# Designing a minibinder for tRNA pseudouridine synthase A 1

The target is bacterial tRNA pseudouridine synthase A 1.

Target sequence: MRNICLLIAFDGTDYSGWQKQHHANTIQGEIEARLKRLSVKEISLHGAGRTDAGVHADGMTAHFHTDTRLTCNDFQRALNRMLPGAIRILQVREMADDFHARFAATGKEYHYRLFTGGVIPPQKRLYMLHQEKPIDQEAMQKCLQIIIGTHDFSSFENTGSRDKTRTGGKGAVRTILEARYEQFEEDSWHFVFIGDGFLRNMVRNIVGSILEVGRGKESVEWFEQALKEKDRNAAGPTAPAHGLKLFQVFY

Starting binder: EPPMSWEEFRRLSIDEQRRELREQIKRLPNKNASRFLMNLLDRISDDRREPREGESEEERERRFANLLRLLFRLLLRRHEEEEARR

Predicted complex (target, then binder):
Amino acid sequence: MRNICLLIAFDGTDYSGWQKQHHANTIQGEIEARLKRLSVKEISLHGAGRTDAGVHADGMTAHFHTDTRLTCNDFQRALNRMLPGAIRILQVREMADDFHARFAATGKEYHYRLFTGGVIPPQKRLYMLHQEKPIDQEAMQKCLQIIIGTHDFSSFENTGSRDKTRTGGKGAVRTILEARYEQFEEDSWHFVFIGDGFLRNMVRNIVGSILEVGRGKESVEWFEQALKEKDRNAAGPTAPAHGLKLFQVFY
Amino acid sequence: EPPMSWEEFRRLSIDEQRRELREQIKRLPNKNASRFLMNLLDRISDDRREPREGESEEERERRFANLLRLLFRLLLRRHEEEEARR
């Protein structure tokens, strides 16, 4: 039994997230259907994590086991020929038998993209949040500094996101090692978050709160207190899904 | 002097990894980045000693090891960025 790892990019616009769901069009489901055609067997694809509906990825990692004799290059070509244009296999590797895309991951990198010009180009509208009005960048940088380190991020987790009945879980405590906001091209900015793991909706909730501060609706002190409250209702709204992408998974 | 490669780093024991990270962080030319990463290393070392709800000792040690690895990957990225500015 071979252990095959896929590096996957996807446009999440028309998908109900990564994780296969009953009666929903998902990234995992599309890939599993094509793997079944190649192997003539049901194949379980295990991703490094879940992405919300409408969220994109430049570098999702997933693995599966198979007896199929295709080379890694053959897997890549065959899958890309069959998959919708929104999903691309960027790389295929054979891994050690004990590799697991979720459990071997040491962390993830997310980007949340803003377009700050007056008129958003149509080609960017599905991948960037349009933020026309000026933002207080200094205030946002202070918020980003506050979340670096290890914290209980309950205020930025949507209720019922974790399976609280499982033993050995991490609760809502996570470590963010990098949180920054920077320009990456004209009128185009992104937040970058790197951490050991993220709660459901966590990045979008953090961004939503930081944007409330950047827009002048709330203060840096409000943001700091919201984190300490450990209560989702203390924090700001969830930022739109389309600005978020999973950039890479670290191993 | 180039930093240790990822492959070399991952073969070190946990204690060696922590020591190597500390030495490499001190060598960063950008002293703001060096202070930032040193503070992170101190925080994850403190976090190692704090049990989380439902976490076994083995899971806690794995979490610490994963954080050291992630921090080293960030160190390598910053080193590459510093070299690119030269």

Every structure and binding effect here is a computed prediction, not a measurement, and may be mistaken.

## Step 1: Leu74→Ile

Leu74→Ile, in the binder's fourth helix, is predicted to strengthen binding. Leucine rests against the target's Leu177 and Ile194, and isoleucine keeps both while also reaching Glu178. Branching closer to the backbone may fit this largely hydrophobic strand surface better. This design becomes the incumbent, the best so far and the base for further mutations.

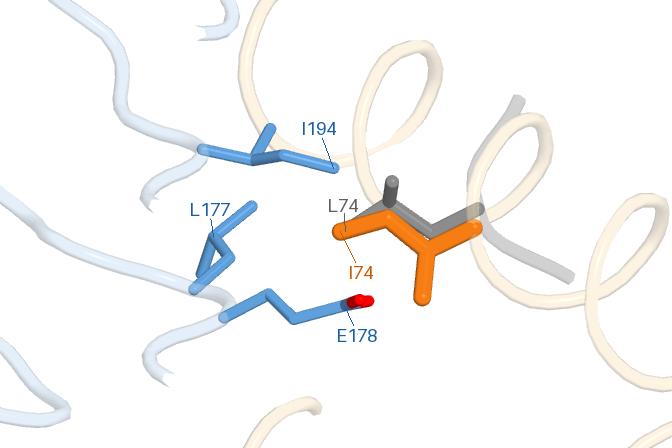
Leu74→Ile beside target Leu177, Glu178 and Ile194, with the old side chain gray, the new one orange and target residues blue. Here and below, any dashes link polar atoms that lie close in one sampled model; only those that persist from model to model count as bonds in the text.

## Step 2: Ile44→Leu, Asp47→Asn, Asn66→Arg, Ile74→Met

With Ile44→Leu, Asp47→Asn, Asn66→Arg and Ile74→Met, computed binding goes down sharply. Leu44 still meets target Leu177, and Asn47 hydrogen-bonds to Thr150. Arg66 leaves Thr106 for a hydrogen bond to Phe103's backbone, while Met74 gives up Glu178. The lost packing may outweigh the new bonds, but no single mutation can be blamed. The incumbent stays.

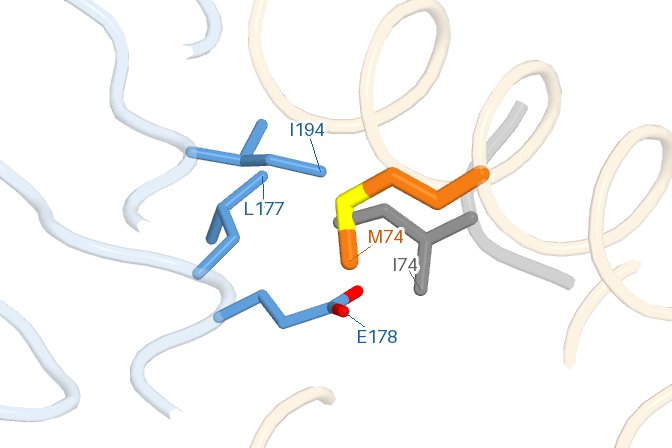
Ile74→Met with target Leu177, Glu178 and Ile194.

## Step 3: Leu67→Val, Leu70→Ile

The predicted effect of Leu67→Val with Leu70→Ile is negative. Val67 retains the target's Thr175 and Asp196 and adds Leu177. Ile70 shifts toward Thr106 and Asp196, away from Ile194, Gly195 and Phe250, and binder Ile44 loses Leu177. The pair may fill this surface less snugly, and neither mutation is kept.

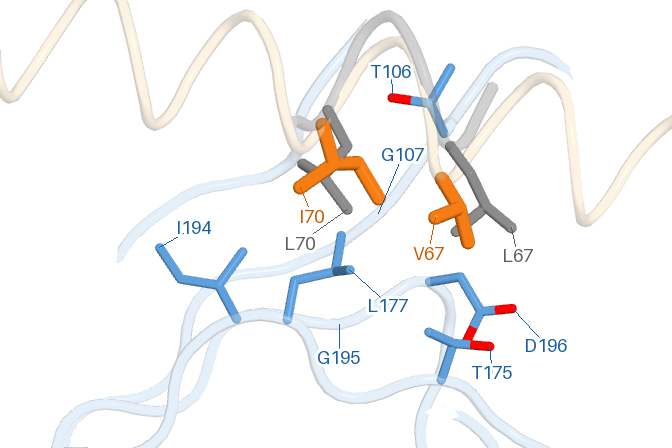
Leu70→Ile and Leu67→Val among target residues including Thr106, Thr175, Leu177 and Asp196.

## Step 4: Glu53→Asp, Gly54→Ala, Leu70→Phe, Ile74→Val

Combining Glu53→Asp, Gly54→Ala, Leu70→Phe and Ile74→Val is expected to hurt badly. The binder can no longer be placed reliably, so its new contacts are unknown. The original loop residues 53 and 54 only graze target Gly169 and Gly168, whereas Leu70 and Ile74 are central. An oversized ring at 70 or a shortened side chain at 74 could spoil the fit. All four are dropped.

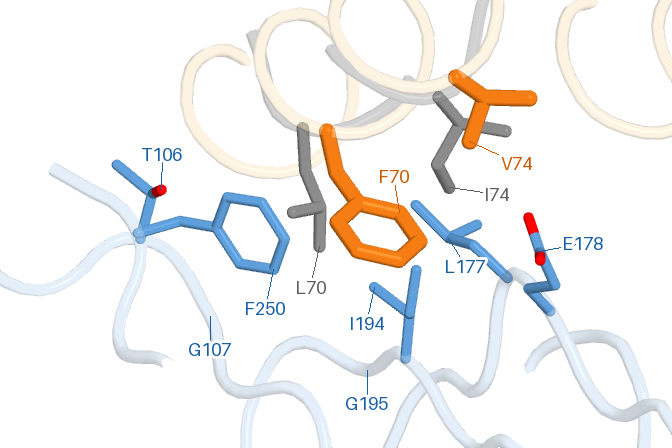
Leu70→Phe and Ile74→Val, laid onto the incumbent's pose near target Leu177, Ile194 and Phe250.

## Step 5: Glu80→Arg

Glu80→Arg leaves predicted binding essentially unchanged. Neither side chain makes lasting contact with the target from this spot late in helix 4, which probably explains why reversing the charge matters so little. Glu80 stays.

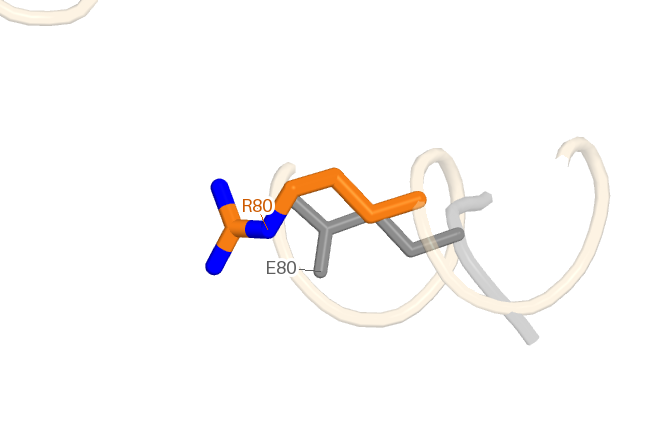
Glu80→Arg, with no target residue close enough to draw.

## Step 6: Asp47→Glu, Leu70→Ile

Asp47→Glu plus Leu70→Ile is expected to bind about as well as the incumbent. Aspartate only brushes target Thr150 from helix 3, while the longer glutamate hydrogen-bonds to it. Ile70 shifts as in step 3, which hints that Val67 was the liability there, although Glu47 could be offsetting a cost here. Neither mutation is adopted.

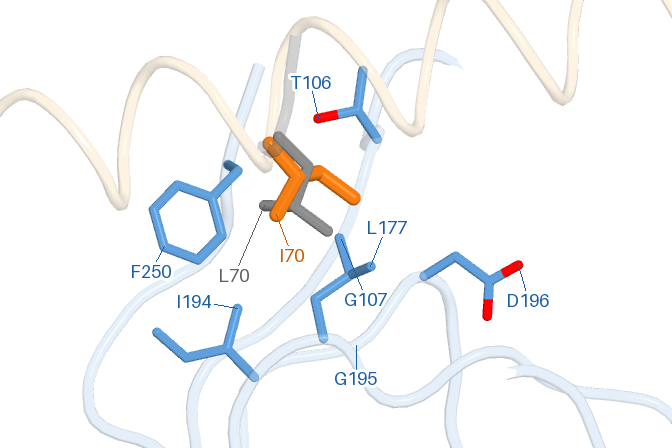
Leu70→Ile surrounded by target residues including Gly107, Leu177, Ile194 and Phe250.

## Step 7: Phe36→Glu, Ile44→Leu

Phe36→Glu and Ile44→Leu, both in helix 3, are expected to help. Phenylalanine's contact with target Ile148 gives way to a glancing one between glutamate and Gln145, and Leu44 remains against Leu177. Elsewhere, binder Asp47 gains a hydrogen bond to Thr150, and Glu53 a backbone bond to Gly169. The binder may be settling differently, though the credit cannot be divided. Both mutations carry forward.

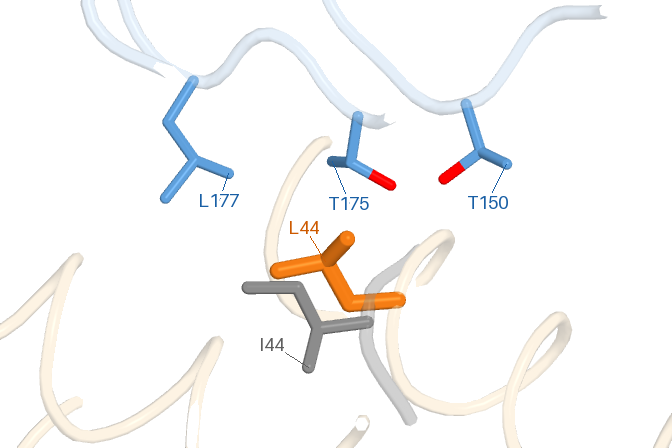
Ile44→Leu near target Thr150, Thr175 and Leu177.

## Step 8: Leu67→His

Leu67→His is expected to give a stronger binder. Like leucine, histidine lies against target Thr175 and Asp196, but it also hydrogen-bonds to the aspartate. Binder Arg52 gains a salt bridge to Asp196 and hydrogen bonds to Thr175 and Val173's backbone.

In exchange, positions 44 and 67 lose Leu177, Leu70 loses Ile194, and Glu53's backbone bond disappears. A ring that can donate a hydrogen bond seems to suit this polar patch better than a plain hydrocarbon. His67 joins the incumbent.

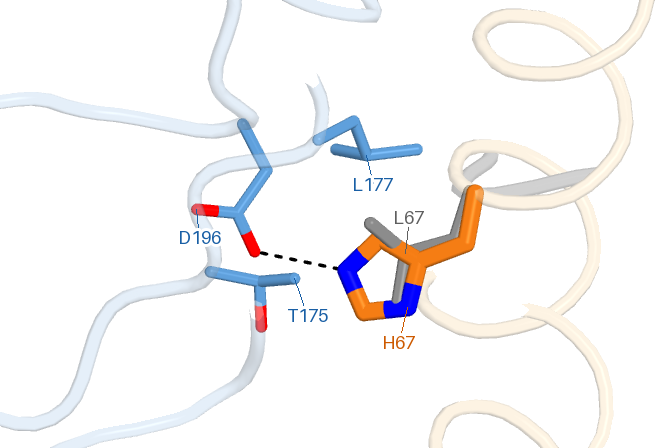
Leu67→His with target Thr175, Leu177 and Asp196.

## Step 9: Leu40→Val, Asp47→Tyr, His67→Ser, Leu70→Phe

Together, Leu40→Val, Asp47→Tyr, His67→Ser and Leu70→Phe are predicted to weaken binding greatly. No dependable binding geometry emerges. The set replaces Leu40's packing against target Ile148 and Leu177, Asp47's bond to Thr150 and His67's bond to Asp196. Phe70 recurs from step 4, making it a suspect, though it is never tested alone. The incumbent is unchanged.

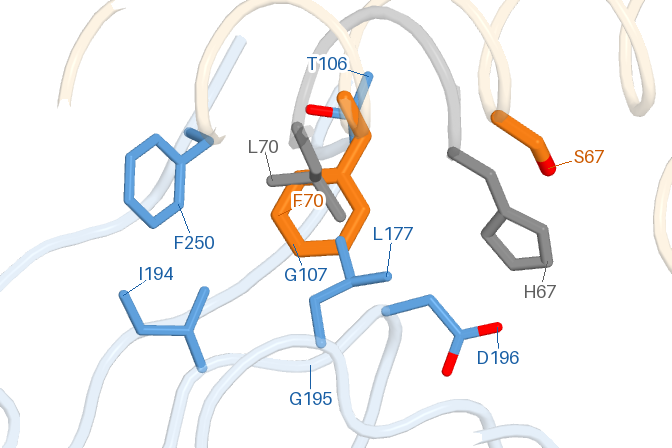
Leu70→Phe and His67→Ser near target residues including Leu177, Asp196 and Phe250.

## Step 10: Leu70→Ile

On its own, Leu70→Ile has little predicted effect. Isoleucine holds target Thr106 and Leu177 but lets go of Gly107, Asp196 and Phe250. Binder His67 picks up Leu177, while Arg52 loses its links to Asp196 and Val173's backbone. The site apparently tolerates a similarly sized aliphatic residue despite the thinner contacts. Leu70 remains.

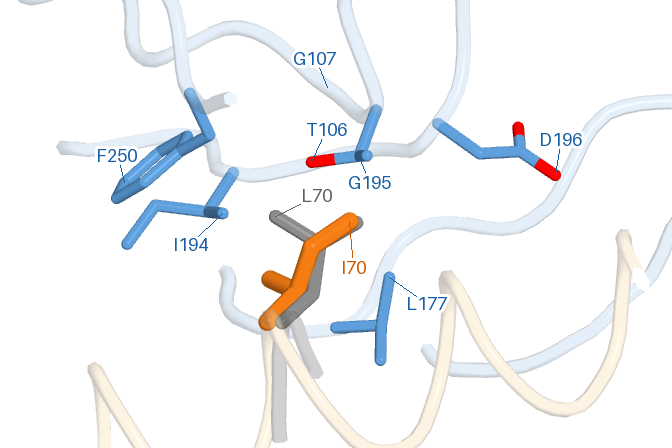
Leu70→Ile beside target residues including Thr106, Gly107, Leu177 and Phe250.

## Step 11: Asp47→Gly, Asn66→Asp, Leu70→Lys, Leu71→Val

Computed binding falls steeply with Asp47→Gly, Asn66→Asp, Leu70→Lys and Leu71→Val. The pose becomes too uncertain to read. Burying lysine where Leu70 meets target Leu177 and Phe250 is a plausible cause. However, glycine also removes the side chain that bonds to Thr150, Asp66 brings a charge beside Thr106, and Val71 trims a marginal neighbor of Leu177. None is retained.

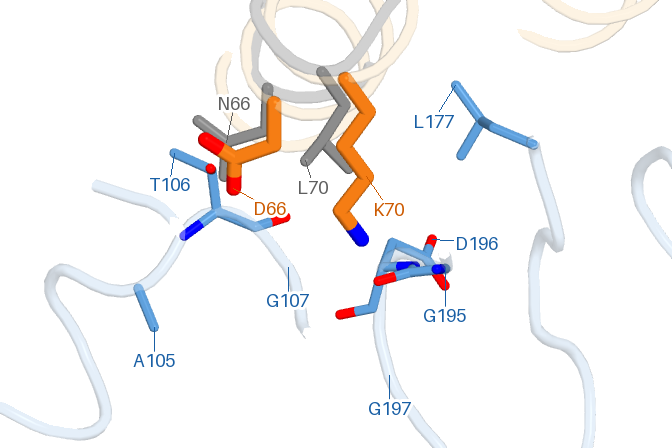
Leu70→Lys and Asn66→Asp, laid onto the incumbent's pose near target Thr106, Leu177 and Asp196.

## Step 12: Gln24→Glu, Arg43→Glu, Arg69→Lys, Arg73→Ile

The predicted effect of Gln24→Glu, Arg43→Glu, Arg69→Lys and Arg73→Ile is positive. Position 24, in helix 2, stays clear of the target. Glu43 forfeits arginine's hydrogen bond to the backbone of target Ile148, and Lys69 trades one to Tyr251's backbone for contact with Thr106. Ile73 offers Phe250 a fully nonpolar partner.

Binder Glu81 gains a salt bridge to target Arg180, though binder Arg78 also nears that positive charge. Asp47 and Arg52 lose polar links. Better hydrophobic matching or charge pairing could explain the gain, but nothing isolates either. All four mutations enter the incumbent.

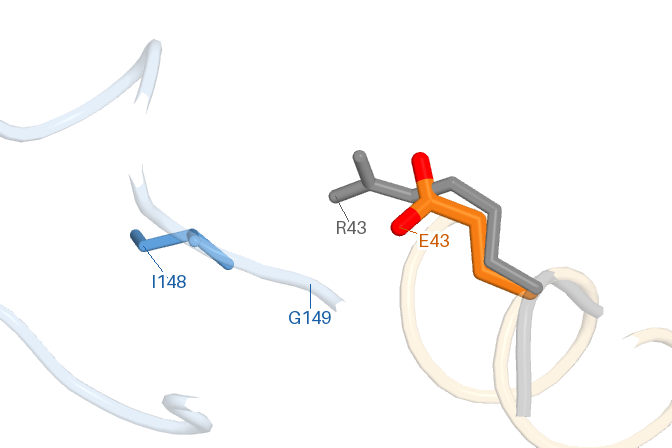
Arg43→Glu next to target Ile148 and Gly149.

## Step 13: Glu1→Ser, Asp42→Asn

With Glu1→Ser and Asp42→Asn, computed binding holds roughly level. Neither the binder's N-terminus nor this helix 3 position engages the target consistently, before or after, so their charges seem unimportant. The incumbent stands.

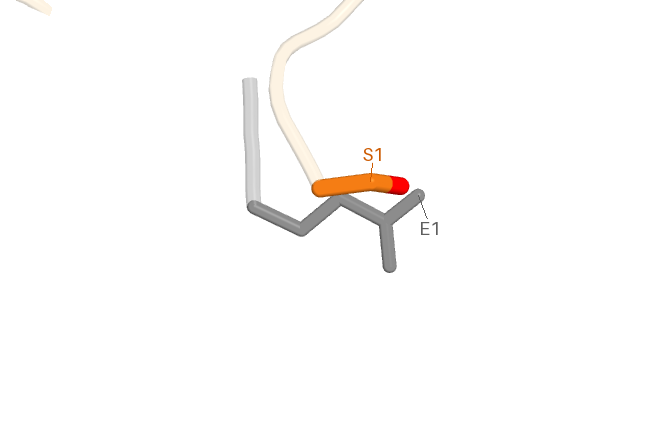
Glu1→Ser, with no target residue near enough to show.

## Step 14: Arg52→Glu

Arg52→Glu is expected to make a weaker binder. Glutamate keeps this loop position's contact with target Val173 and adds Lys170, while binder Asp47 loses Thr150. A negative charge may be unwelcome near target Asp196, although arginine's salt bridge to it is already absent in the incumbent. Arg52 is kept.

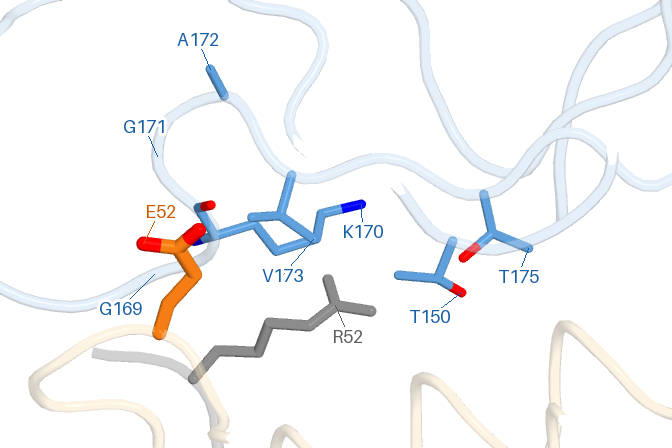
Arg52→Glu near target residues including Thr150, Lys170 and Val173.

## Step 15: Asp47→Gln

Asp47→Gln is expected to make little difference. Glutamine maintains contact with target Thr150 and adds a hydrogen bond, while binder Glu81 approaches the like-charged target Glu182. As in step 6, bonding to Thr150 brings no clear net gain, perhaps because water is an equally good partner. Asp47 stays.

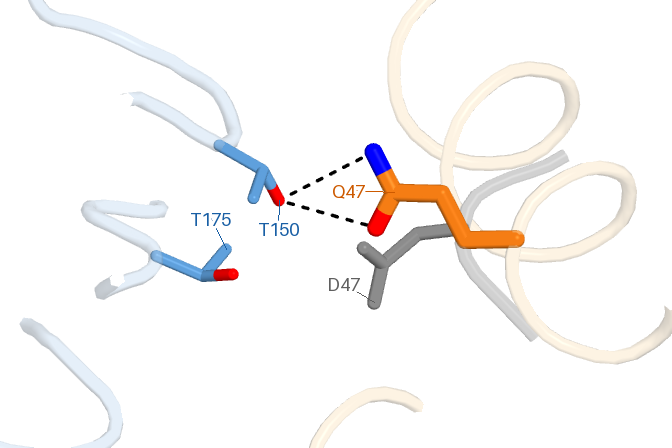
Asp47→Gln beside target Thr150 and Thr175.

## The final design

The best design comes from step 12 and is predicted to bind far more strongly than the start, with a confidently modelled interface. It carries Gln24→Glu, Phe36→Glu, Arg43→Glu, Ile44→Leu, Leu67→His, Arg69→Lys, Arg73→Ile and Leu74→Ile.

Final binder: EPPMSWEEFRRLSIDEQRRELREEIKRLPNKNASRELMNLLDELSDDRREPREGESEEERERRFANHLKLLFIILLRRHEEEEARR

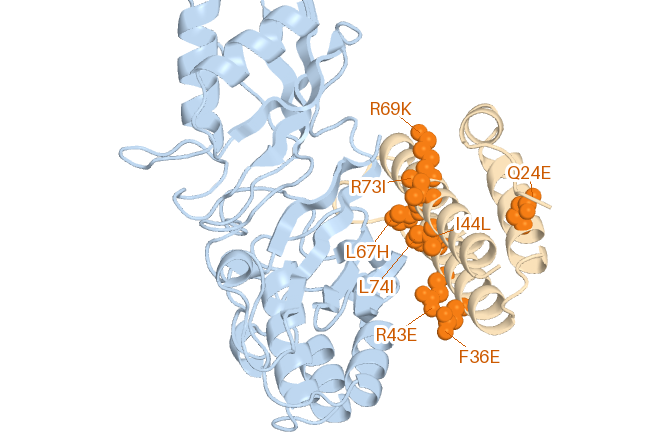
The final complex, with the target pale blue, the binder pale orange and side chains that differ from the start as orange spheres.

## What this target wants

The predictions favor a binder helix laying medium-sized aliphatic side chains across the target's strands: leucine or isoleucine at 70, Ile74 against Leu177 and Glu178, and Ile73 against Phe250. From the neighboring helix, Leu40 covers Ile148 and Leu177. Ile74 and His67, which hydrogen-bonds to target Asp196, are the gains supported by single mutations.

Around this core, the modelled interface uses polar residues. Binder Asn66 and Lys69 meet Thr106, Arg62 bonds to Phe103's backbone, and Arg52 lies against Val173. Binder Arg77, Arg78 and Glu81 pair with target Glu109, Glu178 and Arg180, respectively. Position 47 accepts aspartate or glutamine, and charge appears to matter little at 1, 42 and 80.

The predictions argue against glutamate at 52. They also disfavor designs with phenylalanine or lysine at 70, or smaller residues at 67, though those appear only alongside other mutations.